# Fitting a minibinder to the strands and loops of a bacterial peptidase

A site built from strands and loops asks a binder to satisfy backbone hydrogen bonds, cover nonpolar side chains and accommodate nearby charges, all with one surface. Here that site belonged to a bacterial protein, peptidase S1 and S6 chymotrypsin/Hap, and the binder was a 94-residue miniprotein.

Target sequence, possibly a single domain: MYEGIPRVVMPLGRVGPNGVNLLGTCFLLPNRGWFATASHVTENDDRNLVVLIPEEESLSNYQDTTKKDVKMINAKIIKTDPIHDTTIIEINADVNSTIKIGSLDSVSVNENVVLFGYPHANHGRKVLTSQTTTIGAKILLDNSGIKSKHAVVNIQTKPGQSGSPVFSIRNSSIVGILIGSYAPQKSGGISIGGIDPQTLHQTSHMVSAEYILRMIK

Starting binder: SVSLDFRLKDGDNDELFAKEDELEDALEDAEDDDDDDDDDAEAKAAEAFEDFFEALADAVDGNFVVSFPLFAGDDADKLDFMRDFLREFRRRLQ

Folding the sequences together gives this model.
Amino acid sequence: MYEGIPRVVMPLGRVGPNGVNLLGTCFLLPNRGWFATASHVTENDDRNLVVLIPEEESLSNYQDTTKKDVKMINAKIIKTDPIHDTTIIEINADVNSTIKIGSLDSVSVNENVVLFGYPHANHGRKVLTSQTTTIGAKILLDNSGIKSKHAVVNIQTKPGQSGSPVFSIRNSSIVGILIGSYAPQKSGGISIGGIDPQTLHQTSHMVSAEYILRMIK
Amino acid sequence: SVSLDFRLKDGDNDELFAKEDELEDALEDAEDDDDDDDDDAEAKAAEAFEDFFEALADAVDGNFVVSFPLFAGDDADKLDFMRDFLREFRRRLQ
Repeated sequence: MYEGIPRVVMPLGRVGPNGVNLLGTCFLLPNRGWFATASHVTENDDRNLVVLIPEEESLSNYQDTTKKDVKMINAKIIKTDPIHDTTIIEINADVNSTIKIGSLDSVSVNENVVLFGYPHANHGRKVLTSQTTTIGAKILLDNSGIKSKHAVVNIQTKPGQSGSPVFSIRNSSIVGILIGSYAPQKSGGISIGGIDPQTLHQTSHMVSAEYILRMIK
Repeated sequence: SVSLDFRLKDGDNDELFAKEDELEDALEDAEDDDDDDDDDAEAKAAEAFEDFFEALADAVDGNFVVSFPLFAGDDADKLDFMRDFLREFRRRLQ
């Protein structure tokens, strides 16, 4: 199932006067040329937005960090749901995913999940990574008076992983979209060696993939 | 280095070539030894480049394949990158 993930999970970037700046992660949907990502990754701006196409087609292959060439395809935002932090983008290519998109309703606390994304984008490294964890909690978060289904995982994630799909291993389906790491506000001005202790033990949140399903019908 | 692989749509590409001219003019201005505001001249060149790339992406027939670094360095690298991009664009149109 996961061997073909490089054909589904791709970096999302923006071309600027200094090259391409990676913004986060996106993943291919059943609709022709459609990808999902987190809305905050694009900031509702598709000017010079691009999807980077990984050269490796199998998760088992070495990813060559010495190659400077990257294939990109121009992308446009076609739908945004800022309440649930989800965005659909489109490229002009005849590609689609057959991976089932589900919901956090189908997972239990302490269930194993796996996420795929590009955590090191801001260091010029386009490397797809896999990270296995468990659902730590299922929560409702309020956004503009609307309660939204989220899950907590007890791992730290990097900004480049925002928009990553989260798979239920048991269900073989995408159940969530990674929003990013959560750190509570400063711990009352306490510092240990110039480091705020709250930043050392972050959790990460995902939004239910059901909100993507609502956007692609 | 920059490498481009694209094909323009049949028909009128006047907006693309207007944006190319604006970029060239902005890059010439950024090279001018007038010392009043080098950051402002680079900002104008950067905006012209973003406009040019947008127009190019709209004018391309099919896939638009580029090759260049994921991160570029300081401001000097920006001007060099934009010049290299424009040079490769013109080479590709030959």

All structures, and all verdicts on whether a change helped, hurt or spared binding, were computed rather than measured.

In the starting model, the binder's second strand lay along target residues Asp69 to Met72. Its second and third helices met the target loop around Pro17, and its acidic side chains faced target Arg47. Each round altered the incumbent, the best design so far. Changes always refer to the binder, and the residues it touched are the target's.

## The second strand and its neighboring helix

Round 1 tried Ala57Pro/Ser67Thr. Ala57 had rested on target Asn74, and Ser67 had hydrogen-bonded to target Asp69. Predicted association was about on par with the starting design, which remained the incumbent. Pro57 still met Asn74, while Thr67 only grazed the target strand. Binder Asp58 lost its salt bridge to target Lys76, but new hydrogen bonds from binder Ser1 and Gly62 may have compensated.

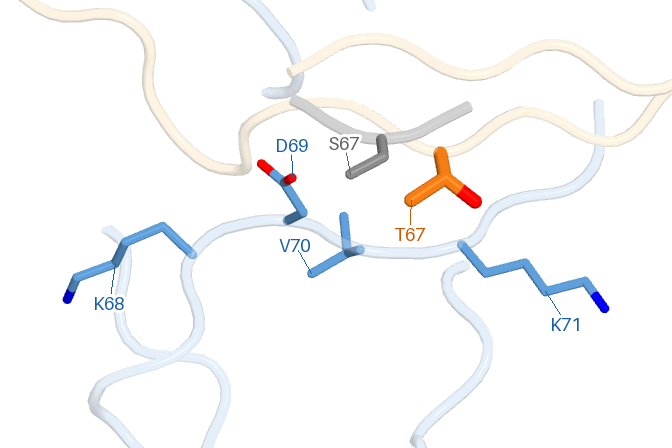
Ser67Thr, with the old side chain in gray, the new one in orange and target Lys68 to Lys71 in blue. Dashes in these pictures mark polar contacts in a single prediction; only those that persist from model to model count as bonds in the text.

Round 2 tried Ala57Ser/Phe64Leu/Val66Ala. Ala57 had touched target Asn74, Phe64 had brushed Met72 and Ile73, and Val66 had leaned on Met72. Modelled binding rose sharply, and this design became the incumbent. Ser57 hydrogen-bonded to Asn74, while Leu64 and Ala66 paired their backbones with Asn74 and Met72. Smaller side chains probably let the strands close together, though no single change could be credited.

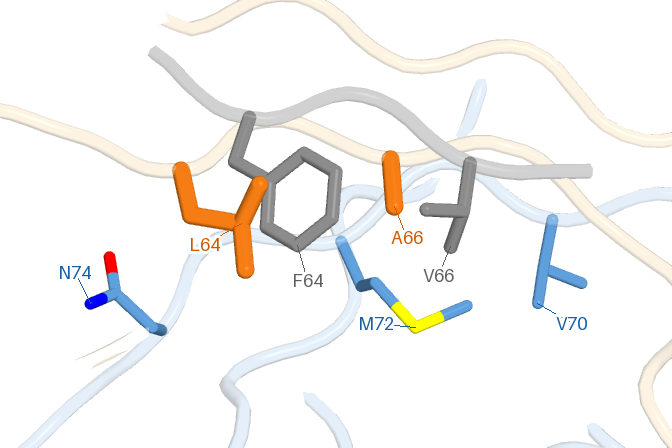
Val66Ala and Phe64Leu beside target Val70, Met72 and Asn74.

## The nonpolar patch around target Val15 and Pro17

Round 3 tried Phe49Ala/Phe68Lys. Phe49, on the second helix, had covered target Val15, Gly16 and Pro17. Phe68, on the strand, had contacted Val15, Gly19, Val20 and Met72 and paired with the Val70 backbone. The computed complex appeared far less stable than the incumbent. Ala49 made no lasting contact, and binder Lys68 lost both packing and pairing. Stripping nonpolar cover while bringing in a charge was the likely cost.

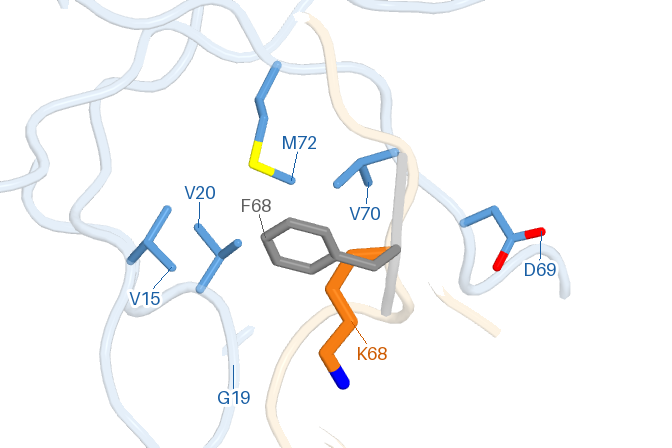
Phe68Lys among target Val15, Gly19, Val20, Val70 and Met72.

Round 4 tried Phe49Tyr/Asp51Glu/Lys78His. Phe49 had covered target Val15 to Pro17, Asp51 had formed a salt bridge with Arg47, and Lys78 had touched Pro17 and Asn18. Our calculations indicated that the changes strongly disfavored complex formation. Tyr49 and His78 kept the same partners, but Glu51 and binder Glu50 both lost Arg47. The broken salt bridges, or a poorly accommodated tyrosine hydroxyl, could have been responsible.

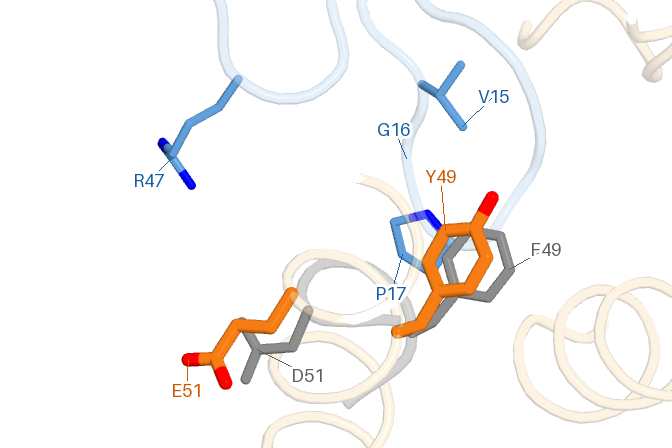
Phe49Tyr and Asp51Glu near target Val15, Gly16, Pro17 and Arg47.

Round 5 tried Ser67Thr/Phe68Leu. Ser67 had only skimmed target Asp69 to Lys71, while Phe68 had sat against Val15, Gly19, Val20 and Met72. The pair was predicted to render the binder more potent at binding, and it was carried forward. Thr67 settled against Asp69, Leu68 gave up only Gly19, and binder Val65 reached target Ile73. Leucine may have fitted the patch more easily, and threonine generally suits strands.

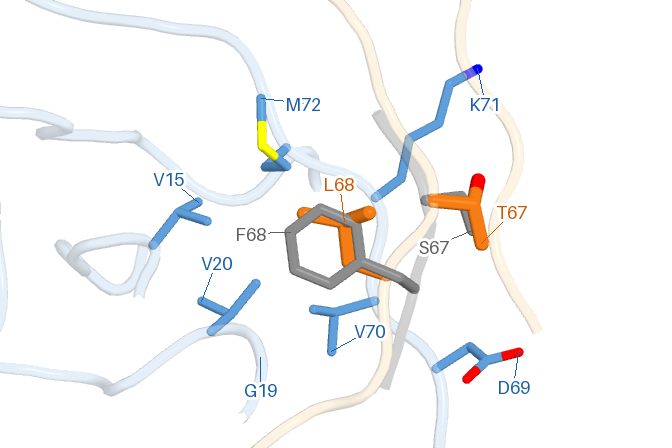
Phe68Leu and Ser67Thr with target Val15, Val20, Asp69, Val70 and Met72.

Round 6 tried Phe49Trp/Asp58Met. Phe49 had lain across target Val15 to Pro17, whereas Asp58 had no stable partner. Predicted association was disfavored relative to the incumbent. Trp49 covered the same residues and Met58 stayed unengaged, but binder Glu50 and Glu54 lost their backbone hydrogen bonds to target Asn48. The larger ring may have displaced the helix.

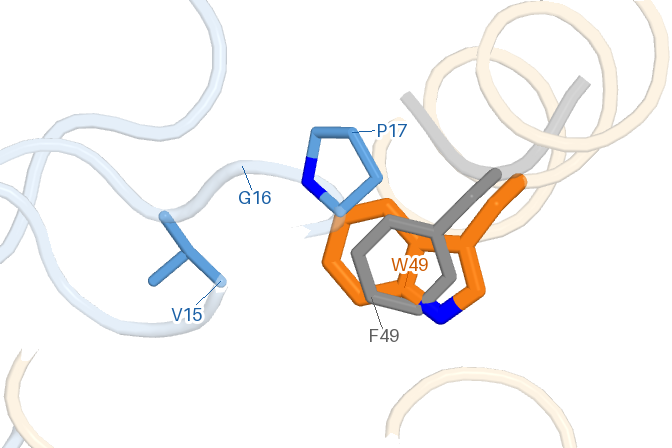
Phe49Trp beside target Val15, Gly16 and Pro17.

Round 7 tried Ala46Ile/Phe49His. Both original residues had touched target Pro17, with Phe49 extending to Val15 and Gly16. Computed binding dropped. Ile46 held on to Pro17, but His49 made only glancing contact, and binder Glu50 lost Pro17 and Arg47. A smaller, more polar ring probably covered this surface poorly, although the bulk of Ile46 could also have mattered.

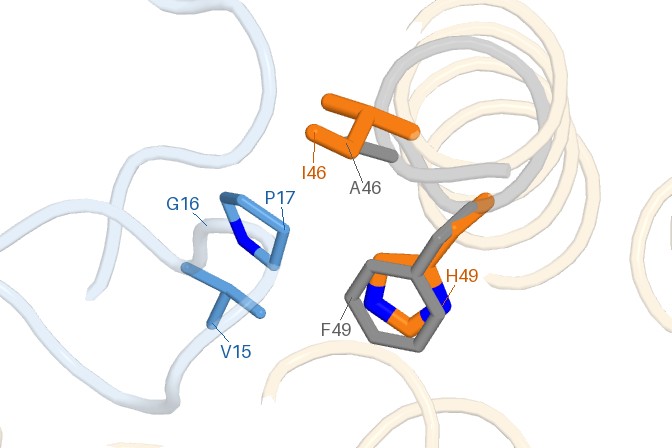
Phe49His and Ala46Ile near target Val15, Gly16 and Pro17.

## The paired strands and their flanks

Round 8 tried Ala66Lys/Phe81Met. Ala66 had paired with target Met72, and Phe81, on the third helix, had touched Pro17 and Gly19. The modelled complex appeared less stable than the incumbent. Lys66 added a hydrogen bond to Asn74 and Met81 also reached Asn18, yet binder Glu50 and Glu54 lost their bonds to target Asn48. The local gains seemed to come at the second helix's expense.

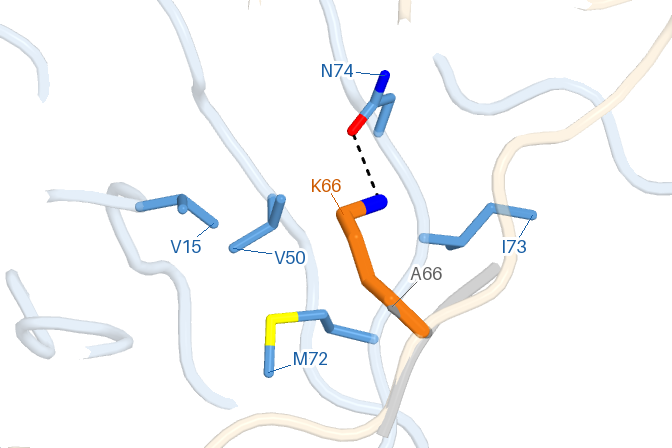
Ala66Lys with target Val15, Val50, Met72, Ile73 and Asn74.

Round 9 tried Glu50Asp/Asn63Glu/Leu70Asn. Glu50 had engaged target Pro17, Arg47 and Asn48. In the loops flanking the strand, Asn63 had touched Ile73 and bonded to the Asn92 backbone, while Leu70 had contacted Leu22 and Val70. Our calculations indicated that the set disfavored complex formation. Asp50 kept only Asn48, Glu63 merely rested on Asn92, and Asn70 traded Leu22 for Gly124. Shorter acidic reach and reduced nonpolar contact plausibly contributed.

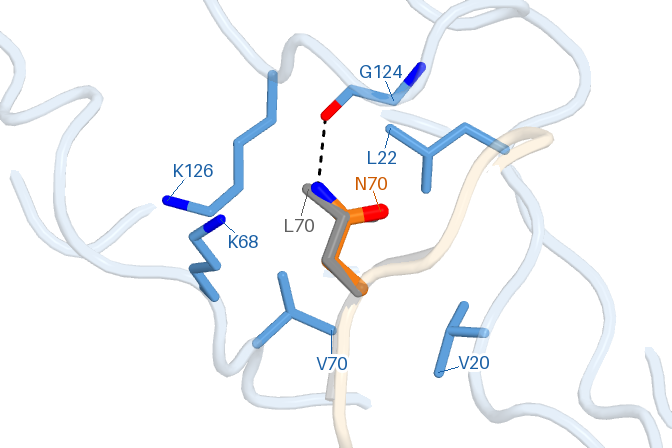
Leu70Asn among target Val20, Leu22, Lys68, Val70 and Gly124.

Round 10 tried Phe53Leu/Leu64Met/Leu68Ile. Phe53 had met target Val15 and Asn48, Leu64 had lain against Asn74, and Leu68 had touched Val15, Val20 and Met72. The changes were predicted to make the binder less potent at binding. Leu53 kept its partners, Met64 retained only hydrogen bonds, and Ile68 exchanged Val20 for Gly19. Binder Glu50 also lost Arg47 and Asn48. All the replacements were nonpolar, which suggested that shape mattered too.

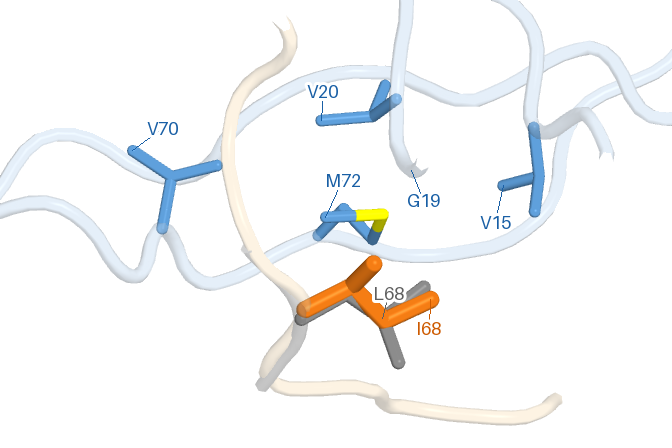
Leu68Ile beside target Val15, Gly19, Val20, Val70 and Met72.

Round 11 tried Ser57Gln/Asn63Met/Thr67Leu. In the incumbent, Ser57 had only grazed target Asn74, Asn63 had engaged Ile73 and Asn92, and Thr67 had rested on Asp69. Modelled association was disfavored. Each new side chain reached more of the target, with Gln57 bonding to the Asn48 and Leu49 backbones. However, the hydrogen bond from position 63 to Asn92 and binder Glu50's salt bridge disappeared, perhaps outweighing those gains.

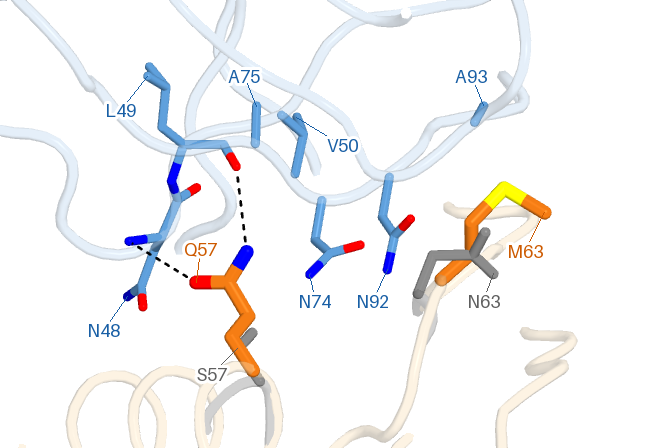
Asn63Met and Ser57Gln near target Asn48, Leu49, Asn74, Asn92 and Ala93.

## Helix and strand contacts across the site

Round 12 tried Ala46Asp/Leu64His/Met82Tyr. Ala46 and Met82 had bordered target Pro17, and Leu64 had lain against Asn74. Predicted binding fell steeply. Tyr82 kept Pro17, but Asp46 scarcely reached it, and binder Phe49 and Glu50 lost it. His64 retained only its backbone pairing. A carboxylate beside the nonpolar proline ring may have loosened the second helix, though that change was not tested alone.

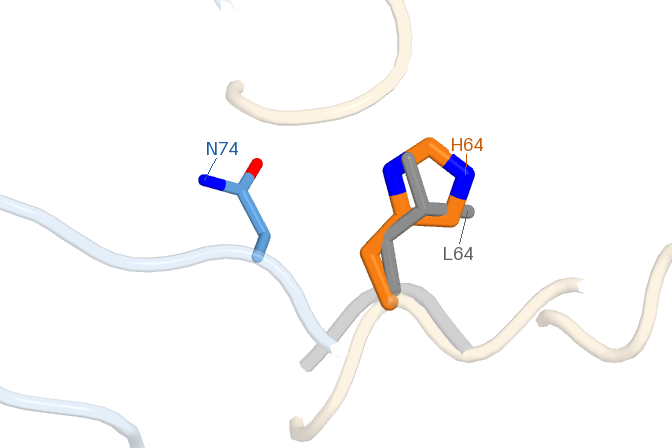
Leu64His beside target Asn74.

Round 13 tried Phe49Gln/Phe53Asn/Ala66Asn. The phenylalanines had together covered target Val15 to Pro17 and Asn48, while Ala66 had sat against Met72. The computed complex appeared much less stable than the incumbent. Gln49 and Asn53 made only faint contact, and Asn66 kept its backbone bond without the packing. Polar amides were probably poor substitutes on these largely nonpolar surfaces.

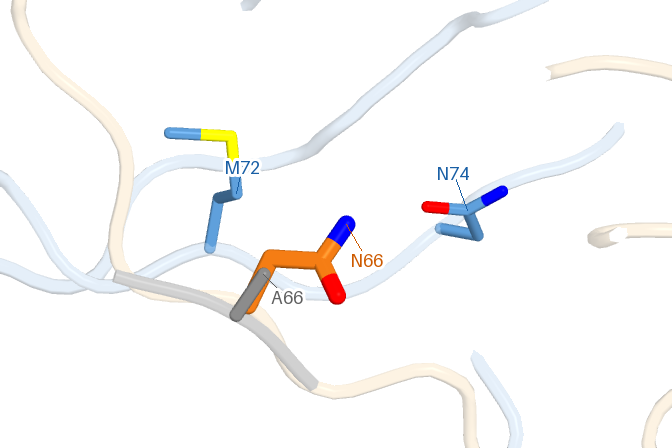
Ala66Asn with target Met72 and Asn74.

Round 14 tried Asn63Phe/Met82Ala. Asn63 had touched target Ile73 and hydrogen-bonded to Asn92, and Met82 had rested on Pro17. Our calculations indicated that the pair strongly disfavored complex formation. Phe63 touched both partners without the hydrogen bond, Ala82 hardly reached Pro17, and binder Lys78 lost that proline too. Uncovering Pro17, losing the polar anchor, or both could explain the result.

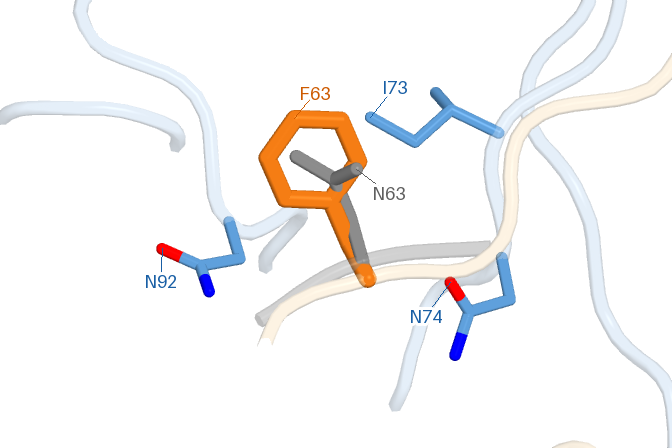
Asn63Phe near target Ile73, Asn74 and Asn92.

Round 15 tried Leu68Phe/Gly73Leu. Leu68 had contacted target Val15, Val20 and Met72, and loop residue Gly73 had brushed His123. The changes rendered the binder less potent in predicted binding. Phe68 regained Gly19 and Leu73 found no lasting partner, while binder Val65, Ala66 and Thr67 each lost packing along the target strand. This echoed round 5 in suggesting that leucine seated the strand better, although replacing a flexible glycine may also have hurt.

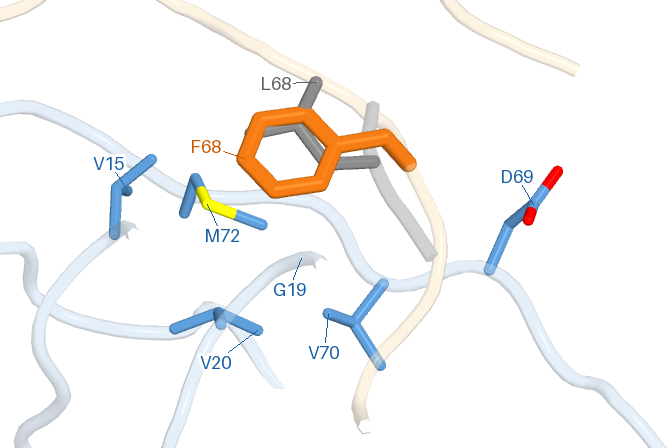
Leu68Phe among target Val15, Gly19, Val20, Val70 and Met72.

## The whole interface

The best design came from round 5 and carried Ala57Ser/Phe64Leu/Val66Ala/Ser67Thr/Phe68Leu. Its predicted binding was far better than that of the starting design, and its interface was modelled with confidence.

Final binder: SVSLDFRLKDGDNDELFAKEDELEDALEDAEDDDDDDDDDAEAKAAEAFEDFFEALSDAVDGNLVATLPLFAGDDADKLDFMRDFLREFRRRLQ

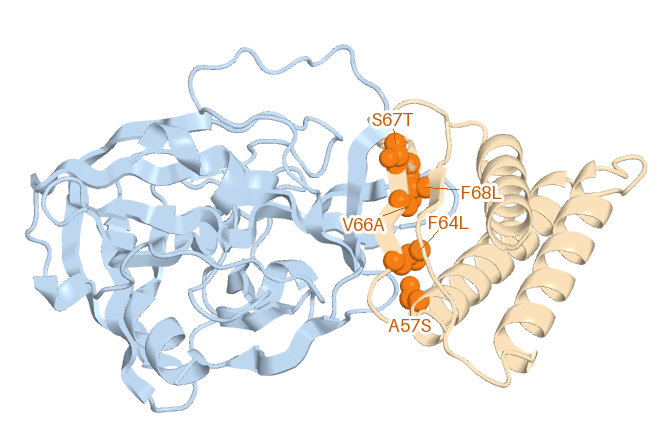
The final complex, with the target in pale blue, the binder in pale orange and side chains that differ from the start as orange spheres.

Because changes always came in groups, preferences at individual positions remain inferences. The predictions favored a binder strand paired closely with target Val70, Met72 and Asn74, carrying leucine at 64 and 68, a small alanine at 66 and threonine at 67. At its ends, they favored a hydrogen-bonding Asn63 and a nonpolar Leu70.

On the helices, they favored nonpolar cover for target Val15 and Pro17, supplied by binder Ala46, Phe49, Phe53, Phe81 and Met82. Alongside these, acidic Glu50, Asp51 and Glu54 held target Arg47, with the glutamates also bonding to Asn48.

The predictions disfavored every design that replaced Phe49, as well as those that put polar or charged groups on the nonpolar patch or truncated Met82. Extra contacts from longer side chains did not pay when they cost the second helix its hold on target Arg47 or Asn48.